Student: The target is a DUF4440 domain-containing protein from Sphingomonas edaphi.

Target sequence: MFRYYLAVGAFWLASGLNTPVLAAPPSETDRRALEQLAADNDAAWNAKDVATIASQYADAGSVRVSPQSPVIVGRQPVTGFFNEAFSRRRGTHRHITNLDHIELISPDMAFADAAVRVEREEPDGTWVLVRTFRSVTIAVREGLAWKLRAVRAIPL

Starting minibinder: MITVEELEKIMSPEEKEDLKAYMGAVAEYAKKKSPEAYEKAFKHFYRYFLESKKHEDDEDFEI

Computed backbone of the complex, before any changes:
């Protein structure tokens, strides 16, 4: 109520005079879109849905799934990689991604880093942790959609 | 902070491919290339590279 009876706009002007934040957060729209991309990627990974995972990568998108693995570059080689990996999966697994660093470095490019848990369902219906890793990610905007341009995983 | 040139001198061919594929994202998709955006992307890669290096001799894991 700072001089409220003078103008409600005076409160906004005072707020607008605050020192700019050095690292501005992403817009709510961009945050939600990047969180949705992660959730959709988790769902596709859980379902072994290679076509959907491939569609989430930019055309020249790349992935390196561990420090011991080569980098895989391009949507088609990435598709082949996930097709092979999913064919080897045994049991029911889930991928749980928590984005904890979202930063726009241009209007069409963002860091979208996450902590990831992979769990396996046991015969008794409980879930056990089988690995954790950090996803270090560049996302790019193509039209209205965010796509995965570079995905790098390192153990936690 | 090490420079890109200094880092490349100590990298394996696979690590150089990784750096190239990662930093190419900045060049390809930026509406305008800027020193600031490039530096942020390189710092982002460098932190990942250092953590990845700590684990290079670990047993691999399935995705």
């Amino acid at each position: 109520m700072f001089r409220y009876y003078l103008a409600v706009g005076a409160f906004w002007l005072a707020s607008g005079l605050n020192t700019p934040v050095l690292a501005a957060p992403p817009s709510e729209t961009d945050r939600r879109a990047l969180e949705q991309l992660a959730a959709d990627n988790d769902a596709a990974w859980n379902a072994k849905d290679v076509a959907t995972i491939a569609s989430q990568y930019a055309d020249a998108g790349s992935v390196r799934v561990s420090p011991q693995s080569p980098v895989i570059v391009g949507r088609q080689p990435v598709t082949g990689f996930f097709n092979e990996a999913f064919s080897r999966r045994r049991g029911t697994h889930r991928h749980i991604t928590n984005l904890d660093h979202i930063e726009l470095i241009s209007p069409d490019m963002a860091f979208a880093d996450a902590a990831v848990r992979v769990e396996r369902e046991e015969p008794d219906g409980t879930w056990v942790l089988v690995r954790t890793f950090r996803s270090v990610t560049i996302a790019v905007r193509e039209g209205l959609a965010w796509k995965l341009r570079a995905v790098r995983a390192i153990p936690l | 902070m090490i420079t890109v040139e200094e880092l490349e001198k100590i990298m394996s061919p696979e690590e150089k491919e990784d750096l190239k594929a990662y930093m190419g994202a900045v060049a390809e998709y930026a509406k305008k290339k800027s020193p600031e955006a490039y530096e942020k992307a390189f710092k982002h890669f460098y932190r990942y590279f250092l953590e990845s290096k700590k684990h290079e001799d670990d047993e691999d894991f399935e995705i």

Every structure and binding outcome here is a computed prediction, with no measurement behind it.

With Tyr22Glu, would the binder be expected to hold the target more firmly?

Tutor: No, about as firmly as before. The binder's Tyr22, in helix 2, lies against the target's Ile138, Ala150 and Arg152. Glutamate instead forms salt bridges with the target's Arg64 and Arg152, plus a backbone hydrogen bond to Arg152. However, the pose shifts and the binder's Asp18 loses its bridges to those same arginines, so gains and losses may cancel. The starting design remains the running best.

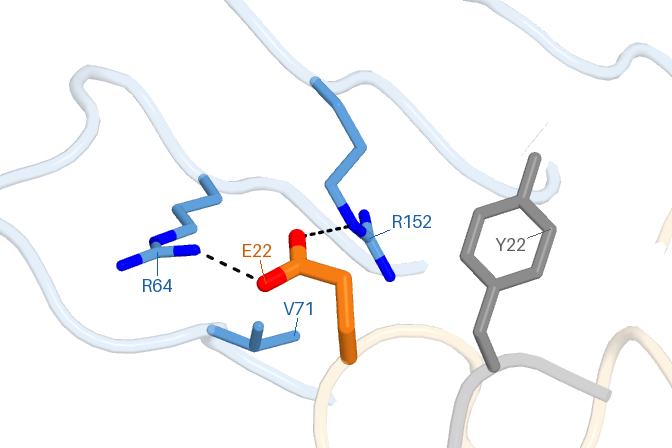
Tyr22Glu near the target's Arg64, Val71 and Arg152, with the old binder overlaid on the new pose, the old side chain gray, the new one orange and target residues blue. Throughout, dashed lines are the polar contacts of just the one model drawn; only those that persist from model to model count as bonds in the text.

Student: How do Asp18Trp and Asp58Tyr together affect the predicted favourability of binding?

Tutor: It goes down sharply. The binder's Asp18 pairs with the target's Arg64 and Arg152, while its loop residue Asp58 makes a backbone hydrogen bond to the target's Gln68. Aromatic rings cannot replace salt bridges, which may matter, but the variant cannot be placed reliably and neither mutation can be singled out.

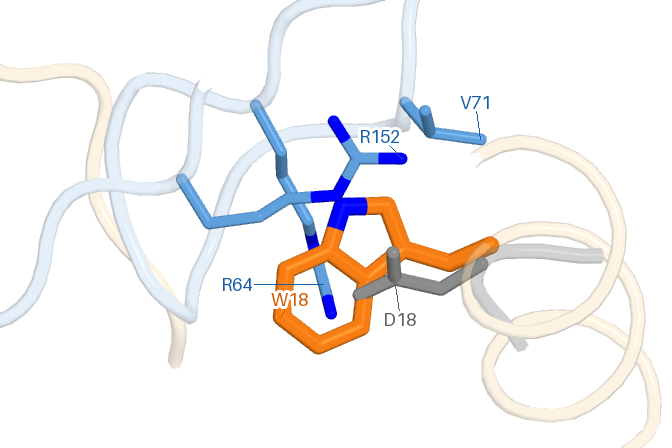
Asp18Trp overlaid on the earlier pose, near the target's Arg64, Val71 and Arg152.

Student: Glu17Lys with Ala41Leu: good idea or bad idea for binding?

Tutor: Bad idea; predicted binding drops steeply. The binder's Glu17 rests on the target's Val71, and Ala41, in helix 4, grazes the target's Phe111. Either the reversed charge or the added bulk could be responsible, and there is no trustworthy pose to settle it.

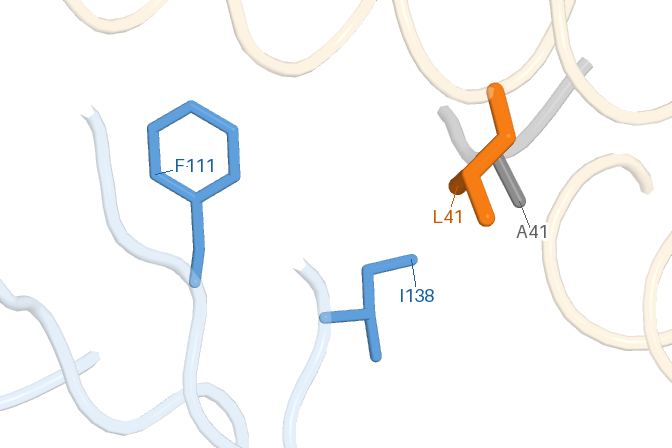
Ala41Leu near the target's Phe111 and Ile138.

Student: Does Ser52Glu tend to improve or spoil binding?

Tutor: It is predicted to spoil it badly. The binder's Ser52, in helix 4, brushes the target's Arg64, Pro67 and Ile154. Glutamate keeps only faint contact with Pro67 and Ile154, and never pairs with the arginine. The pose shifts, and the binder's Glu28 loses its salt bridge to the target's Arg149. Perhaps this spot suits a small, uncharged side chain.

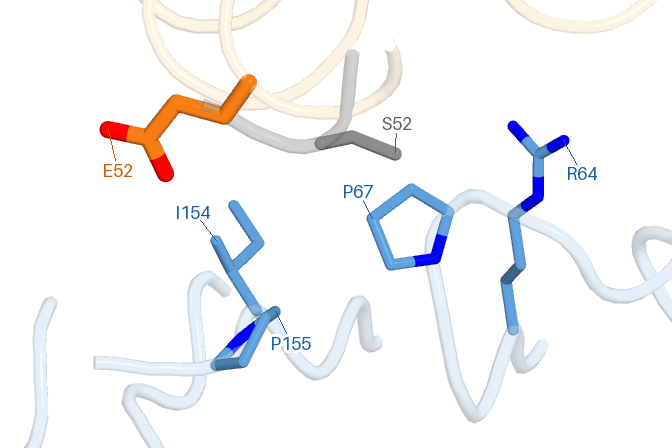
Ser52Glu near the target's Arg64, Pro67, Ile154 and Pro155.

Student: Is Tyr22Ile likely to be harmful to binding?

Tutor: No, it is predicted to be beneficial, and this variant becomes the running best. Isoleucine only skims the target's Ile138 and Arg152, where tyrosine made fuller contact. The binder settles differently: its Ala41 meets the target's Phe111 and its Tyr29 gains a backbone hydrogen bond to the target's Ser106, though salt bridges to the target's Arg64 and Arg149 go. Removing the ring may let the surrounding helices sit better.

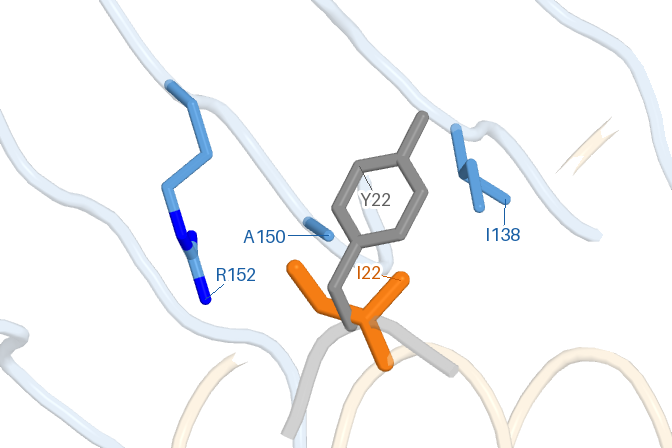
Tyr22Ile near the target's Ile138, Ala150 and Arg152, with the old binder overlaid on the new pose.

Student: Would adding Glu15Arg give a firmer hold?

Tutor: Yes, a firmer one is predicted, so the running best now carries Ile22 and Arg15. The binder's Glu15, in helix 2, hardly reaches the target's Arg64. Arginine brings a like charge close to it, but also hydrogen-bonds to the backbone of the target's Pro67. Meanwhile the binder's Glu14 and Asp18 gain salt bridges to Arg64, which plausibly outweigh the repulsion.

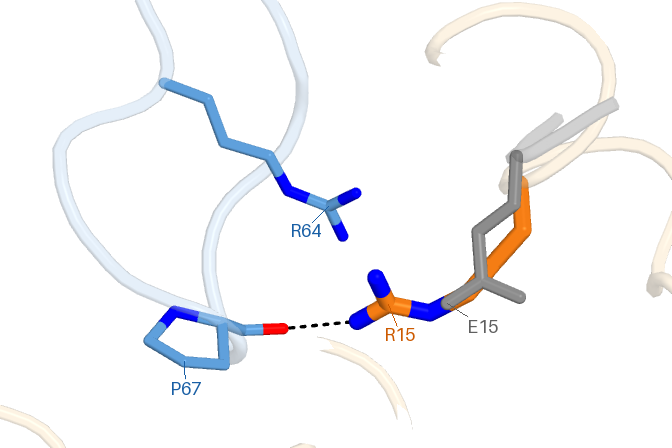
Glu15Arg near the target's Arg64 and Pro67.

Student: What does Ile22Phe do to the favourability of binding?

Tutor: It goes down in the prediction. The binder's Ile22 now leans on the target's Arg152, and phenylalanine extends that contact to Val136, Ile138 and Ala150. Yet the binder's Arg15 loses its hydrogen bond and its Glu28 loses a salt bridge to the target's Arg149. As with tyrosine, a ring here seems to make local contact at the expense of the wider fit.

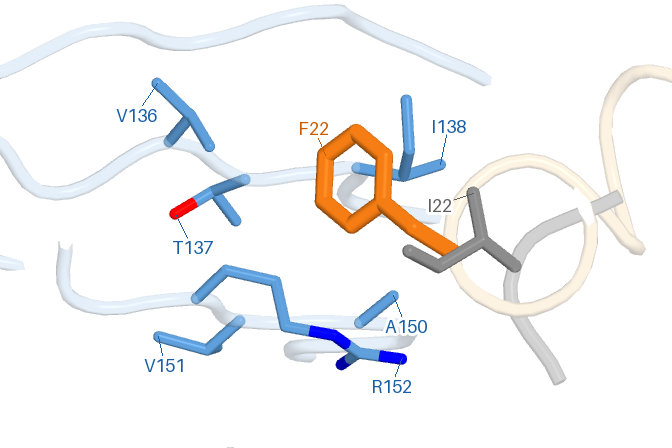
Ile22Phe beside the target's Val136, Ile138, Ala150 and Arg152.

Student: Is Glu51Val a good or a bad idea?

Tutor: A bad one, with a large fall in predicted affinity. The binder's Glu51, in helix 4, lies against the target's Ile154. Valine makes no lasting contact with the target, and the pose moves. It may be too short, and its branching is less suited to a helix.

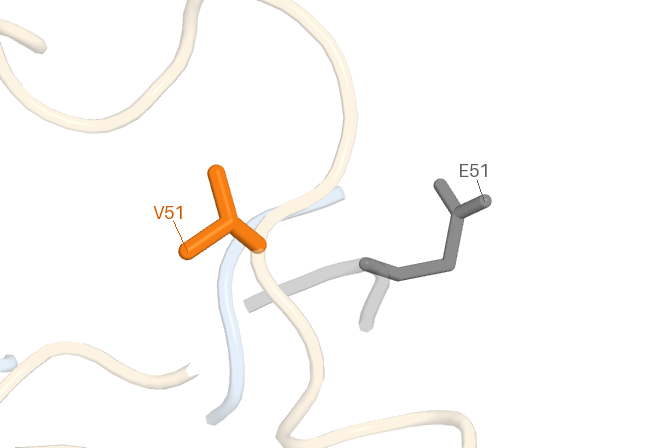
Glu51Val, with the old binder overlaid on the new pose.

Student: Do Ala25Ser and Glu56Thr together improve or spoil binding?

Tutor: They spoil it severely in the model. Both are in binder loops. Ala25 rests against the target's Arg149, and serine hydrogen-bonds to it instead. Glu56 grazes the target's Pro67 and Gln68, while threonine grazes only Gln68. The pose shifts, and the binder's Glu14 and Arg15 lose their bonds to the target. The blame cannot be divided between the mutations.

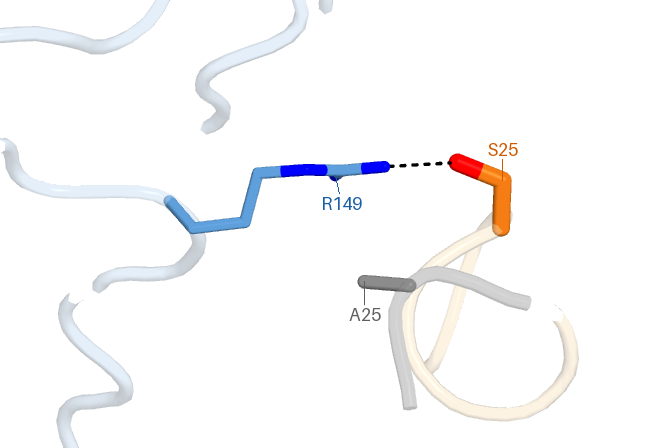
Ala25Ser beside the target's Arg149.

Student: Is Glu51Gln likely to do harm?

Tutor: Yes, it is predicted to be harmful, though less so than valine. Glutamine has glutamate's shape and keeps the contact with the target's Ile154, so the contacts do not explain the drop. The negative charge may matter, even without a salt bridge to the target.

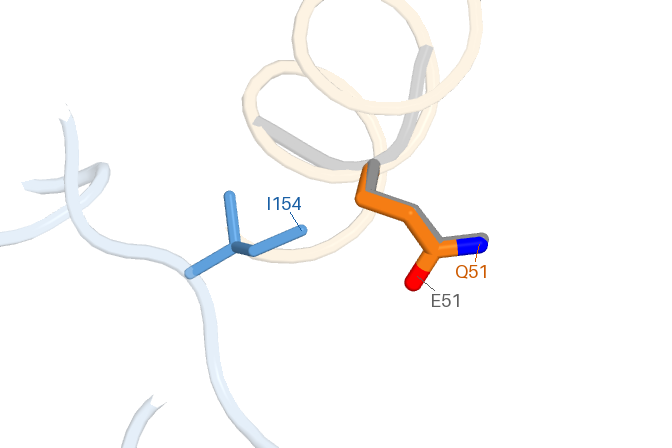
Glu51Gln beside the target's Ile154.

Student: Would the binder hold on more firmly with Ile63Leu?

Tutor: No, the predicted hold is about the same, so Ile63 stays. This last residue of the binder nestles among the target's Val65, Phe81, Phe82 and Ala85. Leucine keeps those contacts and also reaches the target's Trp45. This hydrophobic patch appears to accept either shape.

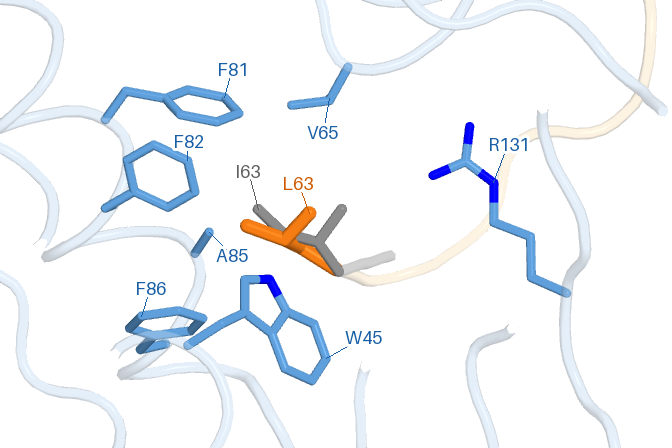
Ile63Leu among the target's Trp45, Val65, Phe81, Phe82 and Ala85.

Student: How is the favourability of binding affected by Glu51Met?

Tutor: The computed favourability falls a long way. Methionine leaves the target's Ile154 and only brushes its Pro155 and Leu156, so length alone seems insufficient. Valine, glutamine and methionine all remove the charge, and the two that also lose Ile154 fare worst, suggesting that both features count.

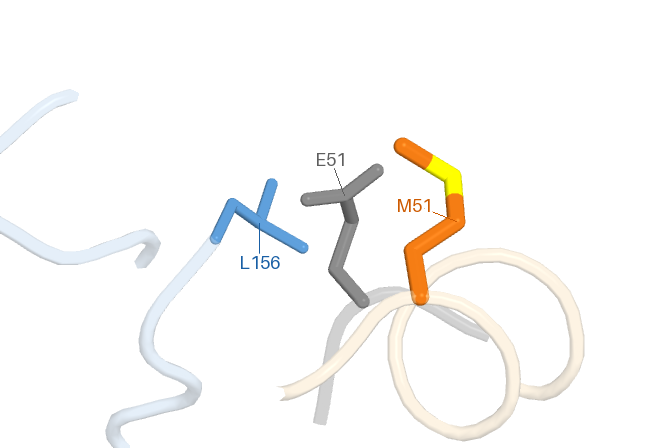
Glu51Met near the target's Leu156, with the old binder overlaid on the new pose.

Student: What about Glu56Lys with Phe61Met: good or bad for binding?

Tutor: Bad; predicted binding drops heavily. In the binder's tail, Glu56 lightly touches the target's Pro67 and Gln68, and Phe61 lies against the target's Arg131. Reversing a charge or losing a ring beside arginine could each hurt, but the variant's placement is too uncertain to say.

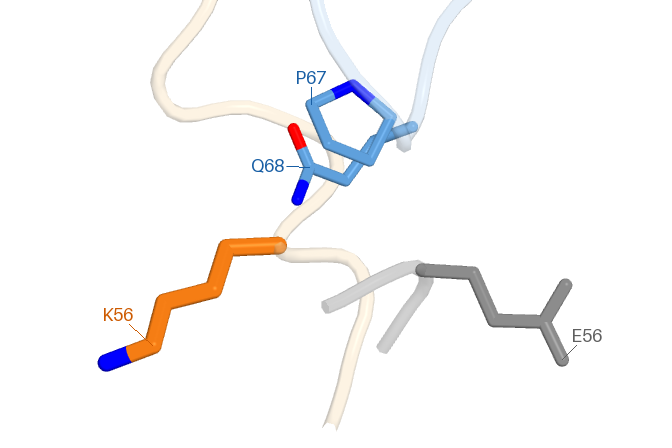
Glu56Lys overlaid on the earlier pose, near the target's Pro67 and Gln68.

Student: Does combining Asp18Phe and Ser52Tyr tend to improve or spoil binding?

Tutor: It is expected to spoil it greatly, and no dependable pose emerges. The binder gives up Asp18, which bridges to the target's Arg64 and Arg152, and takes on a large ring where Ser52 sits by the target's Pro67 and Ile154. Lost charge and crowding both fit the earlier variants, though neither is isolated here.

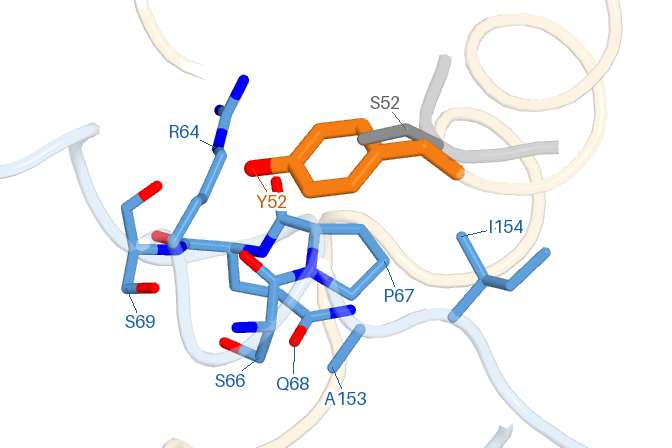
Ser52Tyr overlaid on the earlier pose, near the target's Arg64, Pro67, Gln68 and Ile154.

Student: Is His55Glu likely to be harmful?

Tutor: Yes, very harmful by prediction. The binder's His55, late in helix 4, sits against the target's Pro67 and Pro155 and makes a backbone hydrogen bond to Gln68. Glutamate keeps none of this steadily. The pose shifts, and the binder's Asp60 lets go of the target's Ser66 and Gln68. A flat ring probably suits the prolines better than a carboxylate does.

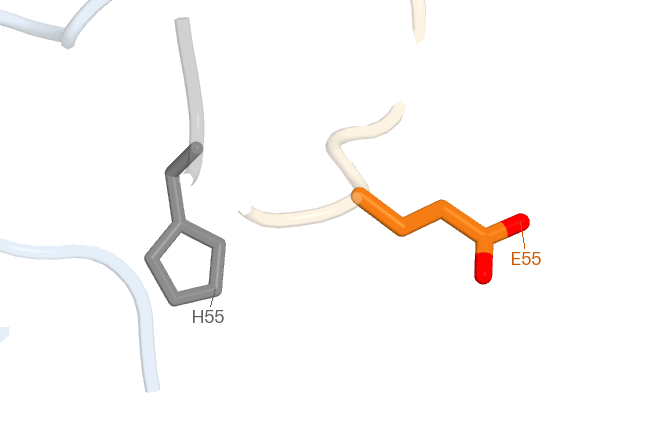
His55Glu, with the old binder overlaid on the new pose.

Student: Would Ala25Gly together with Asp57Asn make the binder hold more firmly?

Tutor: Yes, more firmly in the model, making this the running best. Glycine has less contact than alanine with the target's Arg149, but the binder's neighbouring Gly24 gains a backbone hydrogen bond to it. The binder's Ile22 gains one to the target's Arg152 and also meets Arg64, while its Glu14 and Arg15 lose their bonds. Binder position 57, in a loop, has no persistent target contact before or after. Glycine may let the backbone approach more closely, but either mutation could contribute.

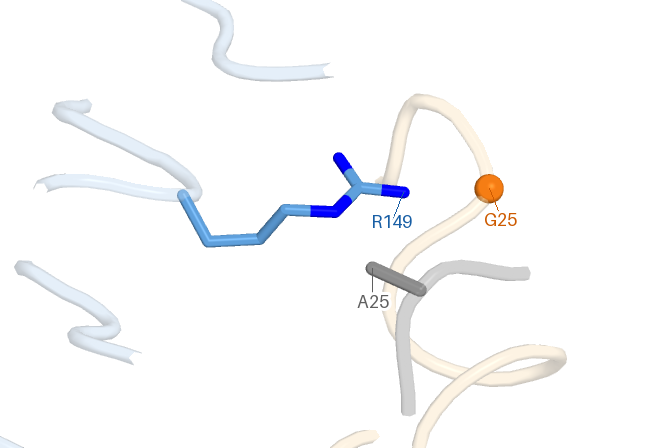
Ala25Gly beside the target's Arg149.

Student: Which design is best overall?

Tutor: That one, carrying Glu15Arg, Tyr22Ile, Ala25Gly and Asp57Asn. It is predicted to bind far better than the start, with a confidently modelled interface.

Final sequence: MITVEELEKIMSPERKEDLKAIMGGVAEYAKKKSPEAYEKAFKHFYRYFLESKKHENDEDFEI

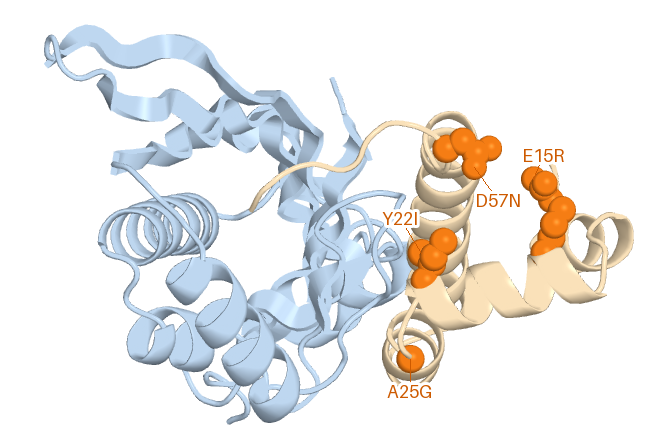
The whole final complex, with the target pale blue, the binder pale orange and side chains that differ from the start as orange spheres.

Student: So what does this target want from a binder?

Tutor: The predictions favor broad coverage of its strands. In the final model, the binder's hydrophobic Val26, Tyr29 and Phe45 cover the target's Met109, Ile138, Val140 and Ala150, and the binder's Tyr48 spans the target's Arg64, Val136 and Ile154. The binder's Lys33, Lys40 and His44 meet the target's acidic Asp108, Glu103 and Asp113, respectively. None of these binder positions is varied, so their importance is inferred from structure alone.

Among the varied binder positions, the predictions favor isoleucine over an aromatic ring at 22, glutamate at 51 against the target's Ile154, a small serine at 52, histidine at 55 against the target's prolines, and isoleucine or leucine at 63 in the hydrophobic patch. Arg15 helps when introduced, although its hydrogen bond does not persist, and Gly25 and Asn57 are supported only as a pair.

They argue against removing the charge at binder position 51 or adding an acid at 52 or 55. Less certainly, since those mutations come paired, they disfavor rings at 18 or 52 and replacing Glu56. Extra contact at one residue is no guarantee of better predicted binding if the rest of the binder sits less well.